# Point mutations in a nanobody against an archaeal NADPH-dependent FMN reductase-like domain-containing protein

Target, an NADPH-dependent FMN reductase-like domain-containing protein from Archaea: MSWTLVIGYSGTGKTLEIISKVLEALKNRETPFIYRSPSQVSPSEFIEAKSLILITPTYLDYMPGELKSMFDRLYYDIYRKVDGKPTSIIVTCGEKESGYECLKSILHIAKMLKLKVIDTKVILEDDTPSFQG

Starting nanobody (VHH), numbered sequentially along the chain: EVQLVESGGGLVQAGGSLRLSCAASGSTSNILSMGWYRQAPGKQRVVVASITINGITAYSNSVKGRFTISRDNAKNTVYLQMNSLKPEDTAVYYCWLITLNARDYWGQGTQVTVSS

In silico complex, binder last:
Amino acid sequence: MSWTLVIGYSGTGKTLEIISKVLEALKNRETPFIYRSPSQVSPSEFIEAKSLILITPTYLDYMPGELKSMFDRLYYDIYRKVDGKPTSIIVTCGEKESGYECLKSILHIAKMLKLKVIDTKVILEDDTPSFQG
Amino acid sequence: EVQLVESGGGLVQAGGSLRLSCAASGSTSNILSMGWYRQAPGKQRVVVASITINGITAYSNSVKGRFTISRDNAKNTVYLQMNSLKPEDTAVYYCWLITLNARDYWGQGTQVTVSS
């Protein structure tokens, strides 16, 4: 049995609240999971995961530098080894337009890796979202 | 706060077995999942096995069929039974857990050395 790999950037309390709700939902669905910050993720964990959930705030209309650094570090080790992997992306933001730009930056890399993006959410920091996992 | 204390590491010949233990103490009421990670010299720390508070287990491909994670329901203690050990299993093994507020905690590690 393989994990859902939850990669969460631990920038702010709002993003942390969303990470916490996702982990609780995975526990309630009895889905095995691991949680890693971007700096902690290894190539084997990324490759072996059954599915991925990326949770990040928006910084400067883009993904945070630590998330980009994760992809830079992992790319050539995971390239062509993660094709079709189910991936959900949750972005938090102060403005929806900025959040969509952050999401777009992540989707570009997901396309290069051929990840199967199955869900995306752009969440304003003052919203109360519901999560389906 | 949660404190994690590992025990059971050591030196063993290939093909042998070890059992690691990790005891969690402190504010343990909100644990979602516990597990074991390992870090070989010069490598990144990687997951070995996990068990949710509901008892659902998962294993890395490199240890499936050889390692078994289990949990003592009464004591917030997690065990890793490691059988058929290989030199590639040589690493520092870290206990890990995560709580409801997405806060994770790490033990200080226990050395496992498998000689050929």

All structures and binding outcomes described here come from computation and would have to be checked by experiment.

## 1. T52R

T52R, in CDR2, is predicted to bind far worse than the parent, which is the starting nanobody. Binder T52 only grazes target T31 and P32, and with arginine no reliable binding geometry emerges. Those target residues offer no negative charge to pair with, so a long cationic side chain may be hard to accommodate. T52 is retained.

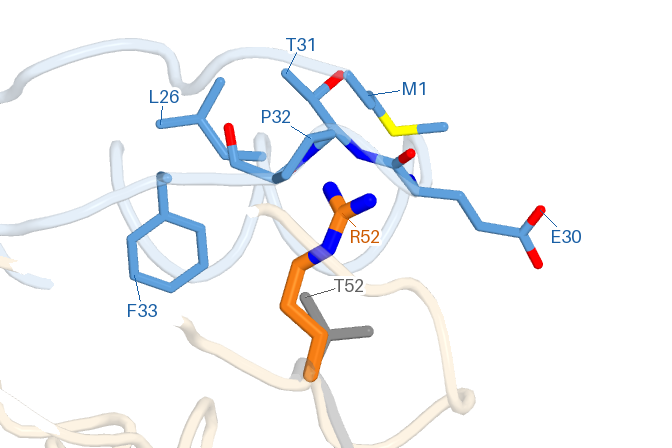
T52R overlaid on the parent's pose, with the old side chain in gray, the new one in orange and target residues, including E30, T31, P32 and F33, in blue. Only one of the repeated predictions is pictured each time, with dashes for its possible hydrogen bonds; only those that persist from model to model count as bonds in the text.

## 2. D104Q

With D104Q, in CDR3, predicted affinity falls sharply. Binder D104 has no persistent contact with the target, yet the glutamine mutant cannot be placed with confidence. The mutation removes a negative charge and lengthens the side chain, but the contacts do not explain the loss. The parent is unchanged.

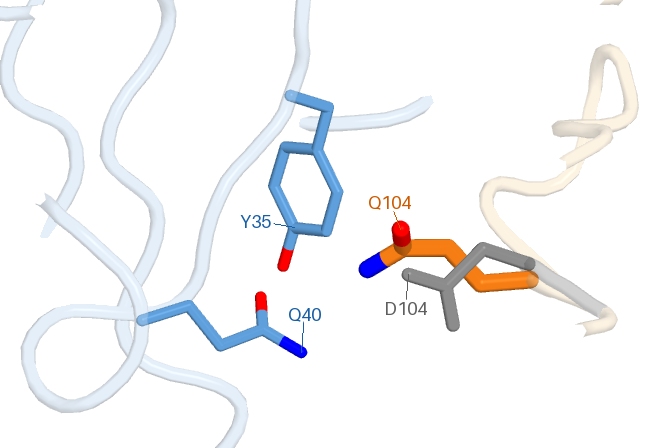
D104Q overlaid on the parent's pose, with target Y35 and Q40.

## 3. S33T

The CDR1 mutant S33T is far inferior by the score and is set aside. Binder S33 lies against the ring of target F33, a strand residue, whereas the mutant has no well-defined bound position. Threonine keeps the hydroxyl and adds only a methyl group, which suggests there is very little spare room here.

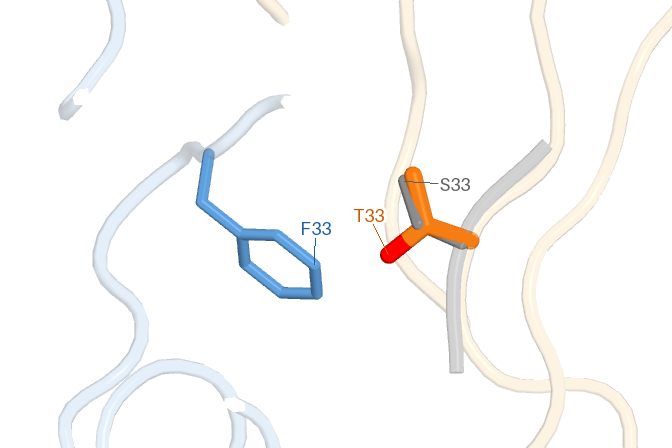
S33T superimposed on the parent's pose beside target F33.

## 4. S33Y

S33Y is also predicted to bind much worse. A tyrosine could in principle stack on target F33, which the serine touches, but no dependable complex is obtained. Since both a small and a large increase in size are costly, the position probably needs a compact residue. S33 stays.

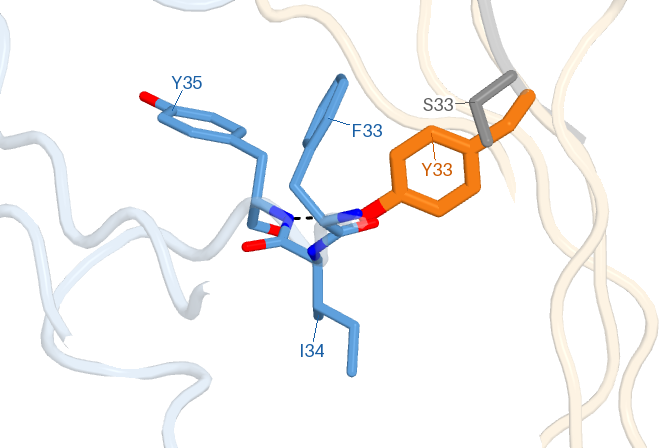
S33Y with target F33, I34 and Y35.

## 5. L32R

Predicted affinity drops steeply with L32R, in CDR1, and the mutation is discarded. Binder L32 rests against L23 and K27 of a target helix and F33 of the neighbouring strand. The mutant's placement is uncertain. Arginine would bring a positive charge into a largely nonpolar patch and close to target K27, either of which could account for the loss.

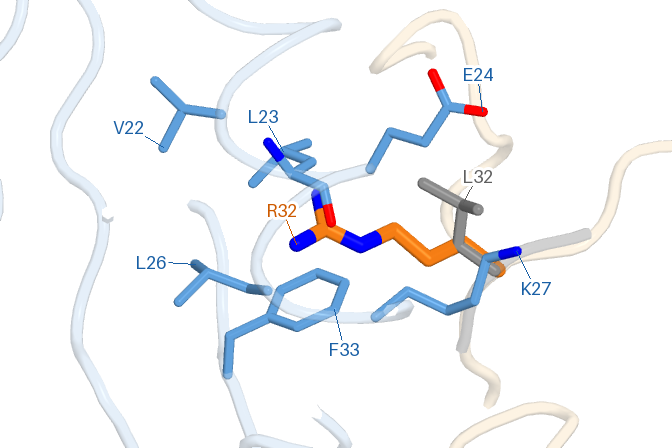
L32R overlaid on the parent's pose among target residues including L23, E24, K27 and F33.

## 6. I53W

I53W, in CDR2, is far inferior to the parent by the score. Binder I53 contacts target K27 near the end of the helix, while the tryptophan mutant yields no trustworthy arrangement. An indole ring can lie favorably along a lysine side chain, but here it is probably too bulky. The parent is kept.

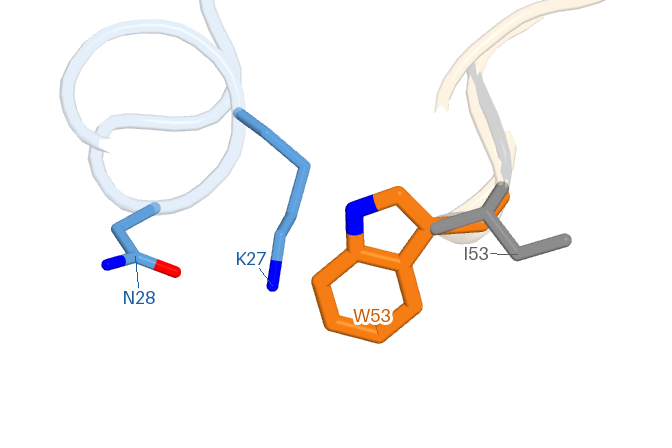
I53W superimposed on the parent's pose, with target K27 and N28.

## 7. A58F

The CDR2 mutation A58F lowers predicted affinity greatly and is not adopted. The methyl group of binder A58 fits against target W3 and P32, and with phenylalanine the binding mode becomes uncertain. Although tryptophan and proline are often good partners for an aromatic ring, alanine may already fill the available space.

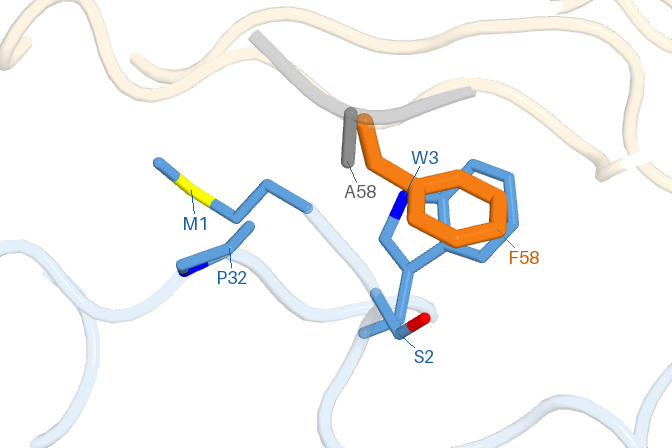
A58F overlaid on the parent's pose, with target M1, S2, W3 and P32.

## 8. L32D

L32D is predicted to bind far worse. No reliable complex replaces the one in which binder L32 meets target L23, K27 and F33. Aspartate might pair with target K27, but it gives up nonpolar surface and would lie near target E24. With both signs of charge disfavored, hydrophobic packing is the likely requirement, and L32 remains.

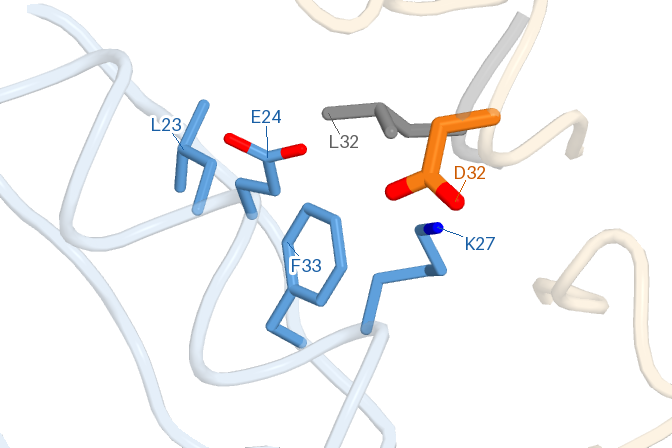
L32D placed on the parent's pose, with target L23, E24, K27 and F33.

## 9. S50Y

By the score, the CDR2 mutant S50Y is much inferior. Binder S50 both touches and hydrogen-bonds to target W3, whereas the mutant's contacts cannot be assigned with confidence. Tyrosine also carries a hydroxyl, but holds it much farther out, on a ring that probably crowds the tryptophan. The serine is kept.

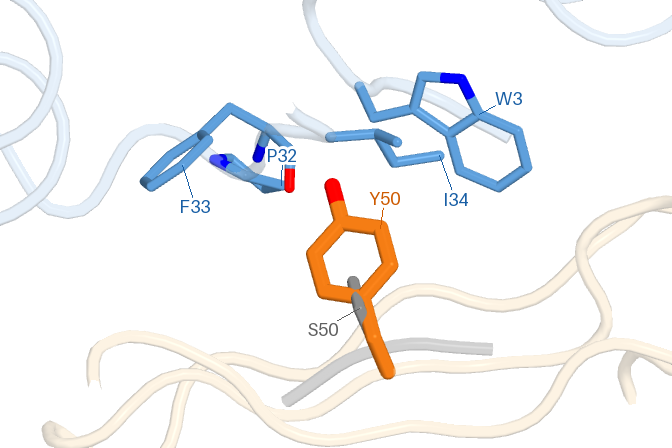
S50Y with target W3, P32, F33 and I34.

## 10. I98S

I98S, in CDR3, causes a large fall in predicted affinity and is dropped. Binder I98 sits on a hydrophobic cluster formed by target L23, F33 and Y35, where helix and strand meet. The serine mutant has no clear bound orientation. A small polar side chain presumably leaves this cluster poorly covered.

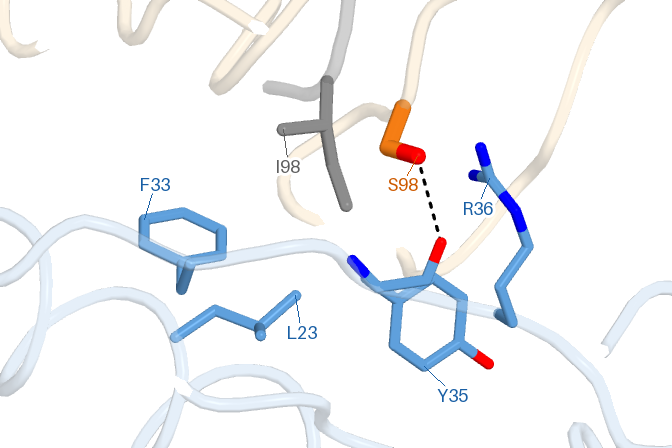
I98S with target L23, F33, Y35 and R36.

## 11. I98M

I98M is likewise predicted to bind far worse. Methionine is nonpolar and close to isoleucine in volume, yet it gives no convincing fit against target L23, F33 and Y35. Hydrophobicity alone therefore seems insufficient. The branched, less flexible isoleucine may match the shape of this surface more closely, and it is retained.

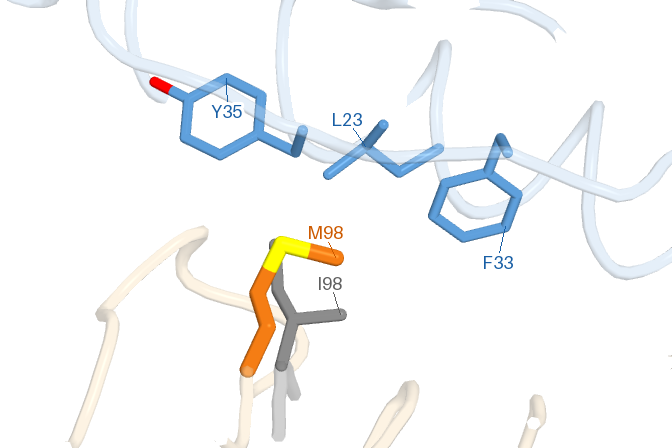
I98M with target L23, F33 and Y35.

## 12. L100S

Predicted affinity rises with L100S, in CDR3. Binder L100 makes a hydrogen bond through its backbone to target S20 and leans on target E24. Serine preserves the hydrogen bond and gives up the E24 contact.

The leucine side chain thus appears dispensable, and a small polar residue may be better suited to this polar, acidic stretch of helix. The L100S mutant becomes the parent.

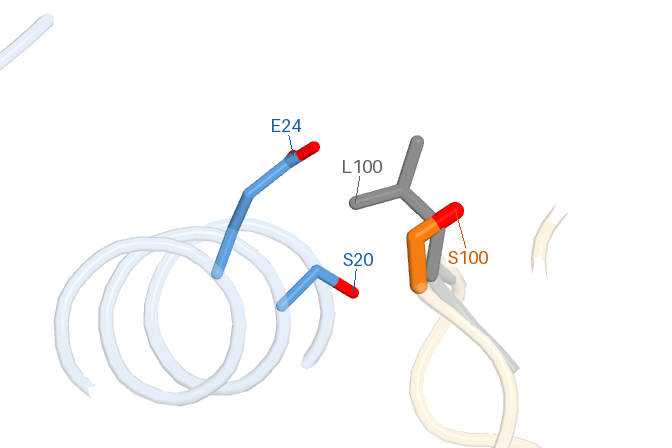
L100S with target S20 and E24.

## 13. I53S

Adding I53S gives a mutant that is superior to the L100S parent by the score. Where isoleucine lay against target K27, serine only brushes it. Nearby contacts shift as well: binder S50 gains a hydrogen bond to the backbone of target F33, binder T52 settles against that same residue, and binder N54 packs against target K27. In exchange, binder L32 loses contact with target F33, and binder S50 loses both its packing and its hydrogen bond with target W3.

Taken with I53W, this suggests that less bulk at position 53 lets CDR2 seat more favorably along the target strand. The parent now carries L100S and I53S.

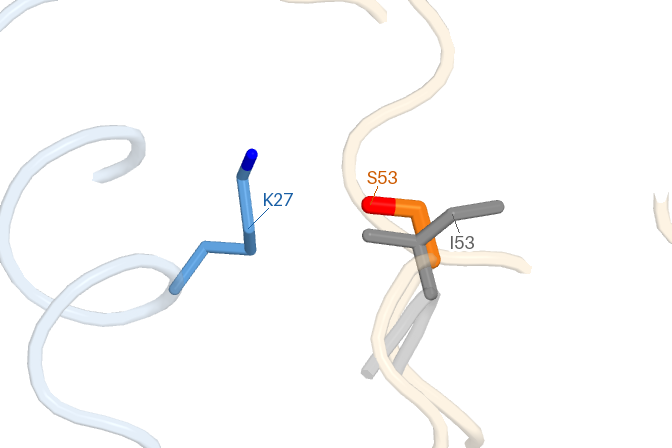
I53S with target K27.

## 14. D104V

D104V is predicted to bind much worse than this parent and is not carried forward. Binder D104 now makes marginal contact with target Q40, and the valine mutant cannot be positioned reliably. Valine exchanges a carboxylate for a branched nonpolar group, but so slight a contact does not account for so large an effect.

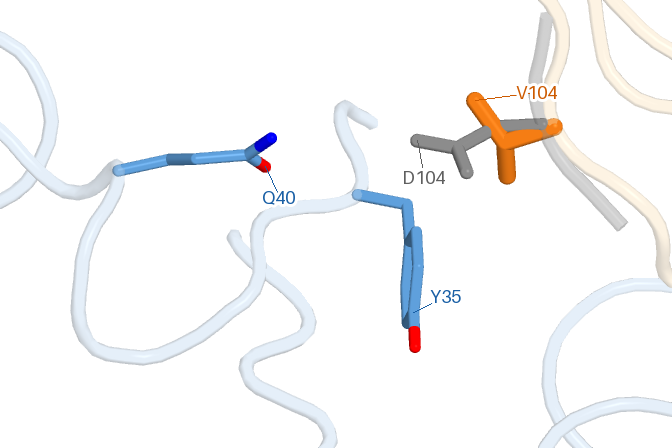
D104V overlaid on the parent's pose, with target Y35 and Q40.

## 15. D104L

With D104L, predicted affinity again falls sharply. The aspartate's only contact is the faint one with target Q40, and leucine leaves the binding geometry unresolved. Glutamine, valine and leucine all remove the negative charge. The carboxylate may therefore support the shape of CDR3 or contribute longer-range attraction, although the contacts establish neither. D104 stays.

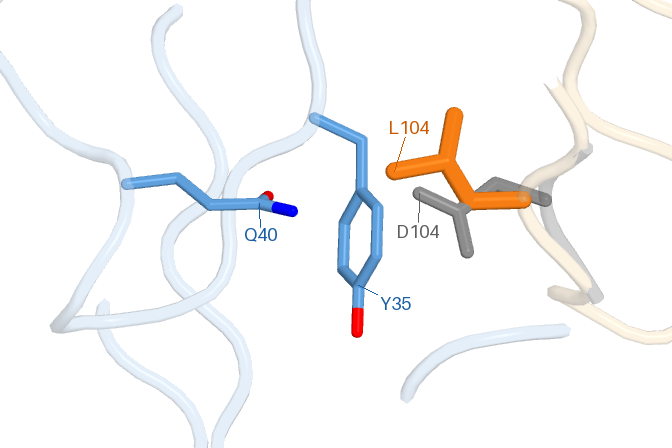
D104L superimposed on the parent's pose, with target Y35 and Q40.

## 16. I56S

The CDR2 mutant I56S is predicted to bind better. Binder I56 lies against E30 and P32 in a target loop, and serine keeps both contacts while adding a hydrogen bond to the E30 backbone. Relative to the parent, binder A58 gains contact with target P32, and binder Y59 forms a backbone-to-backbone hydrogen bond with target M1. Binder A102 loses its contact with target L16.

A hydroxyl can engage exposed loop backbone as isoleucine cannot, which plausibly contributes to the gain along with the neighbouring adjustments. I56S joins L100S and I53S in the parent.

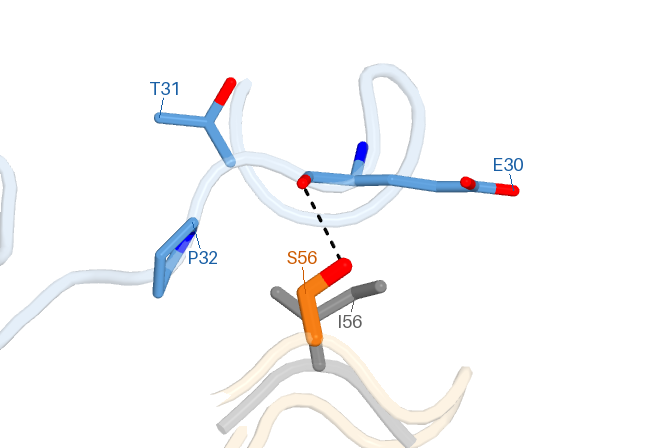
I56S with target E30, T31 and P32.

## 17. A58Y

A58Y is far inferior by the score, so alanine is retained. In this parent, binder A58 nestles against target S2, W3 and P32, while the tyrosine mutant gives no dependable complex. The result mirrors A58F despite the added hydroxyl and the altered CDR2, pointing to the size of the ring as the likely problem.

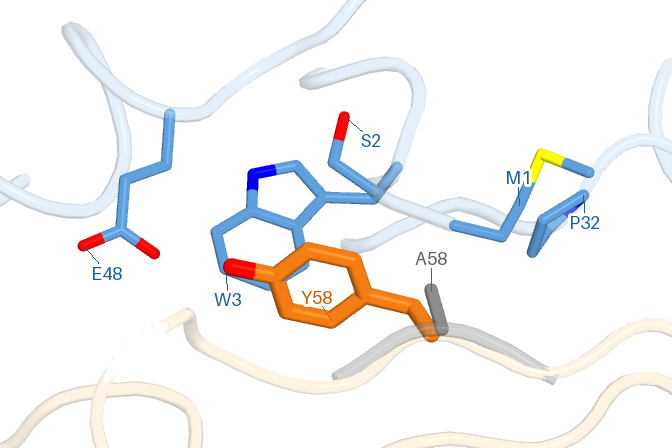
A58Y overlaid on the parent's pose, with target M1, S2, W3, P32 and E48.

## Best design and what the predictions favor

The best design combines I53S, I56S and L100S. It is predicted to bind far better than the starting nanobody, and its interface is modelled with confidence.

Final sequence: EVQLVESGGGLVQAGGSLRLSCAASGSTSNILSMGWYRQAPGKQRVVVASITSNGSTAYSNSVKGRFTISRDNAKNTVYLQMNSLKPEDTAVYYCWLITSNARDYWGQGTQVTVSS

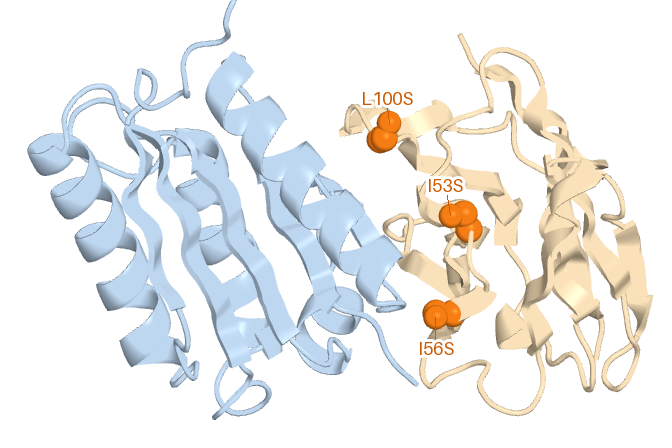
The whole final complex, with the target in pale blue, the binder in pale orange and the side chains that differ from the start as orange spheres.

The predictions favor a hydrophobic centre of closely matched shape. Binder I98 covers target L23, F33 and Y35, and neither serine nor methionine can stand in for it. Binder L32 lies along target L23, E24 and K27, where leucine is preferred to a charge of either sign.

Around this centre, they favor compact side chains. Binder S33 and T52 meet target F33, and binder A58 fits against target S2, W3 and P32. Every enlargement tested at these positions, or at binder S50, sharply lowers predicted affinity, even the single methyl group of S33T.

At binder positions 53, 56 and 100, which face the charged target residues K27, E30 and E24 respectively, serine is favored over the original large aliphatic residues. Hydrogen bonds feature in this region, from binder N54 and S56 to the backbone of target K27 and E30, and from the backbone of binder S100 to target S20.

The framework also carries part of the modelled interface. Binder Y37 meets target R36, binder Q44 hydrogen-bonds to the backbone of target Q40 and V41, and binder V47 contacts target W3, I34 and E45. Binder S60 and N61 touch target W3 and E48 respectively. None of these positions is mutated here, so their preferences remain untested.

Overall, the predictions favor keeping binder L32 and I98, using small polar residues at 53, 56 and 100, and preserving D104 despite its minimal contact with the target. They disfavor aromatic rings at 33, 50, 53 and 58, arginine at 52, and charge at 32.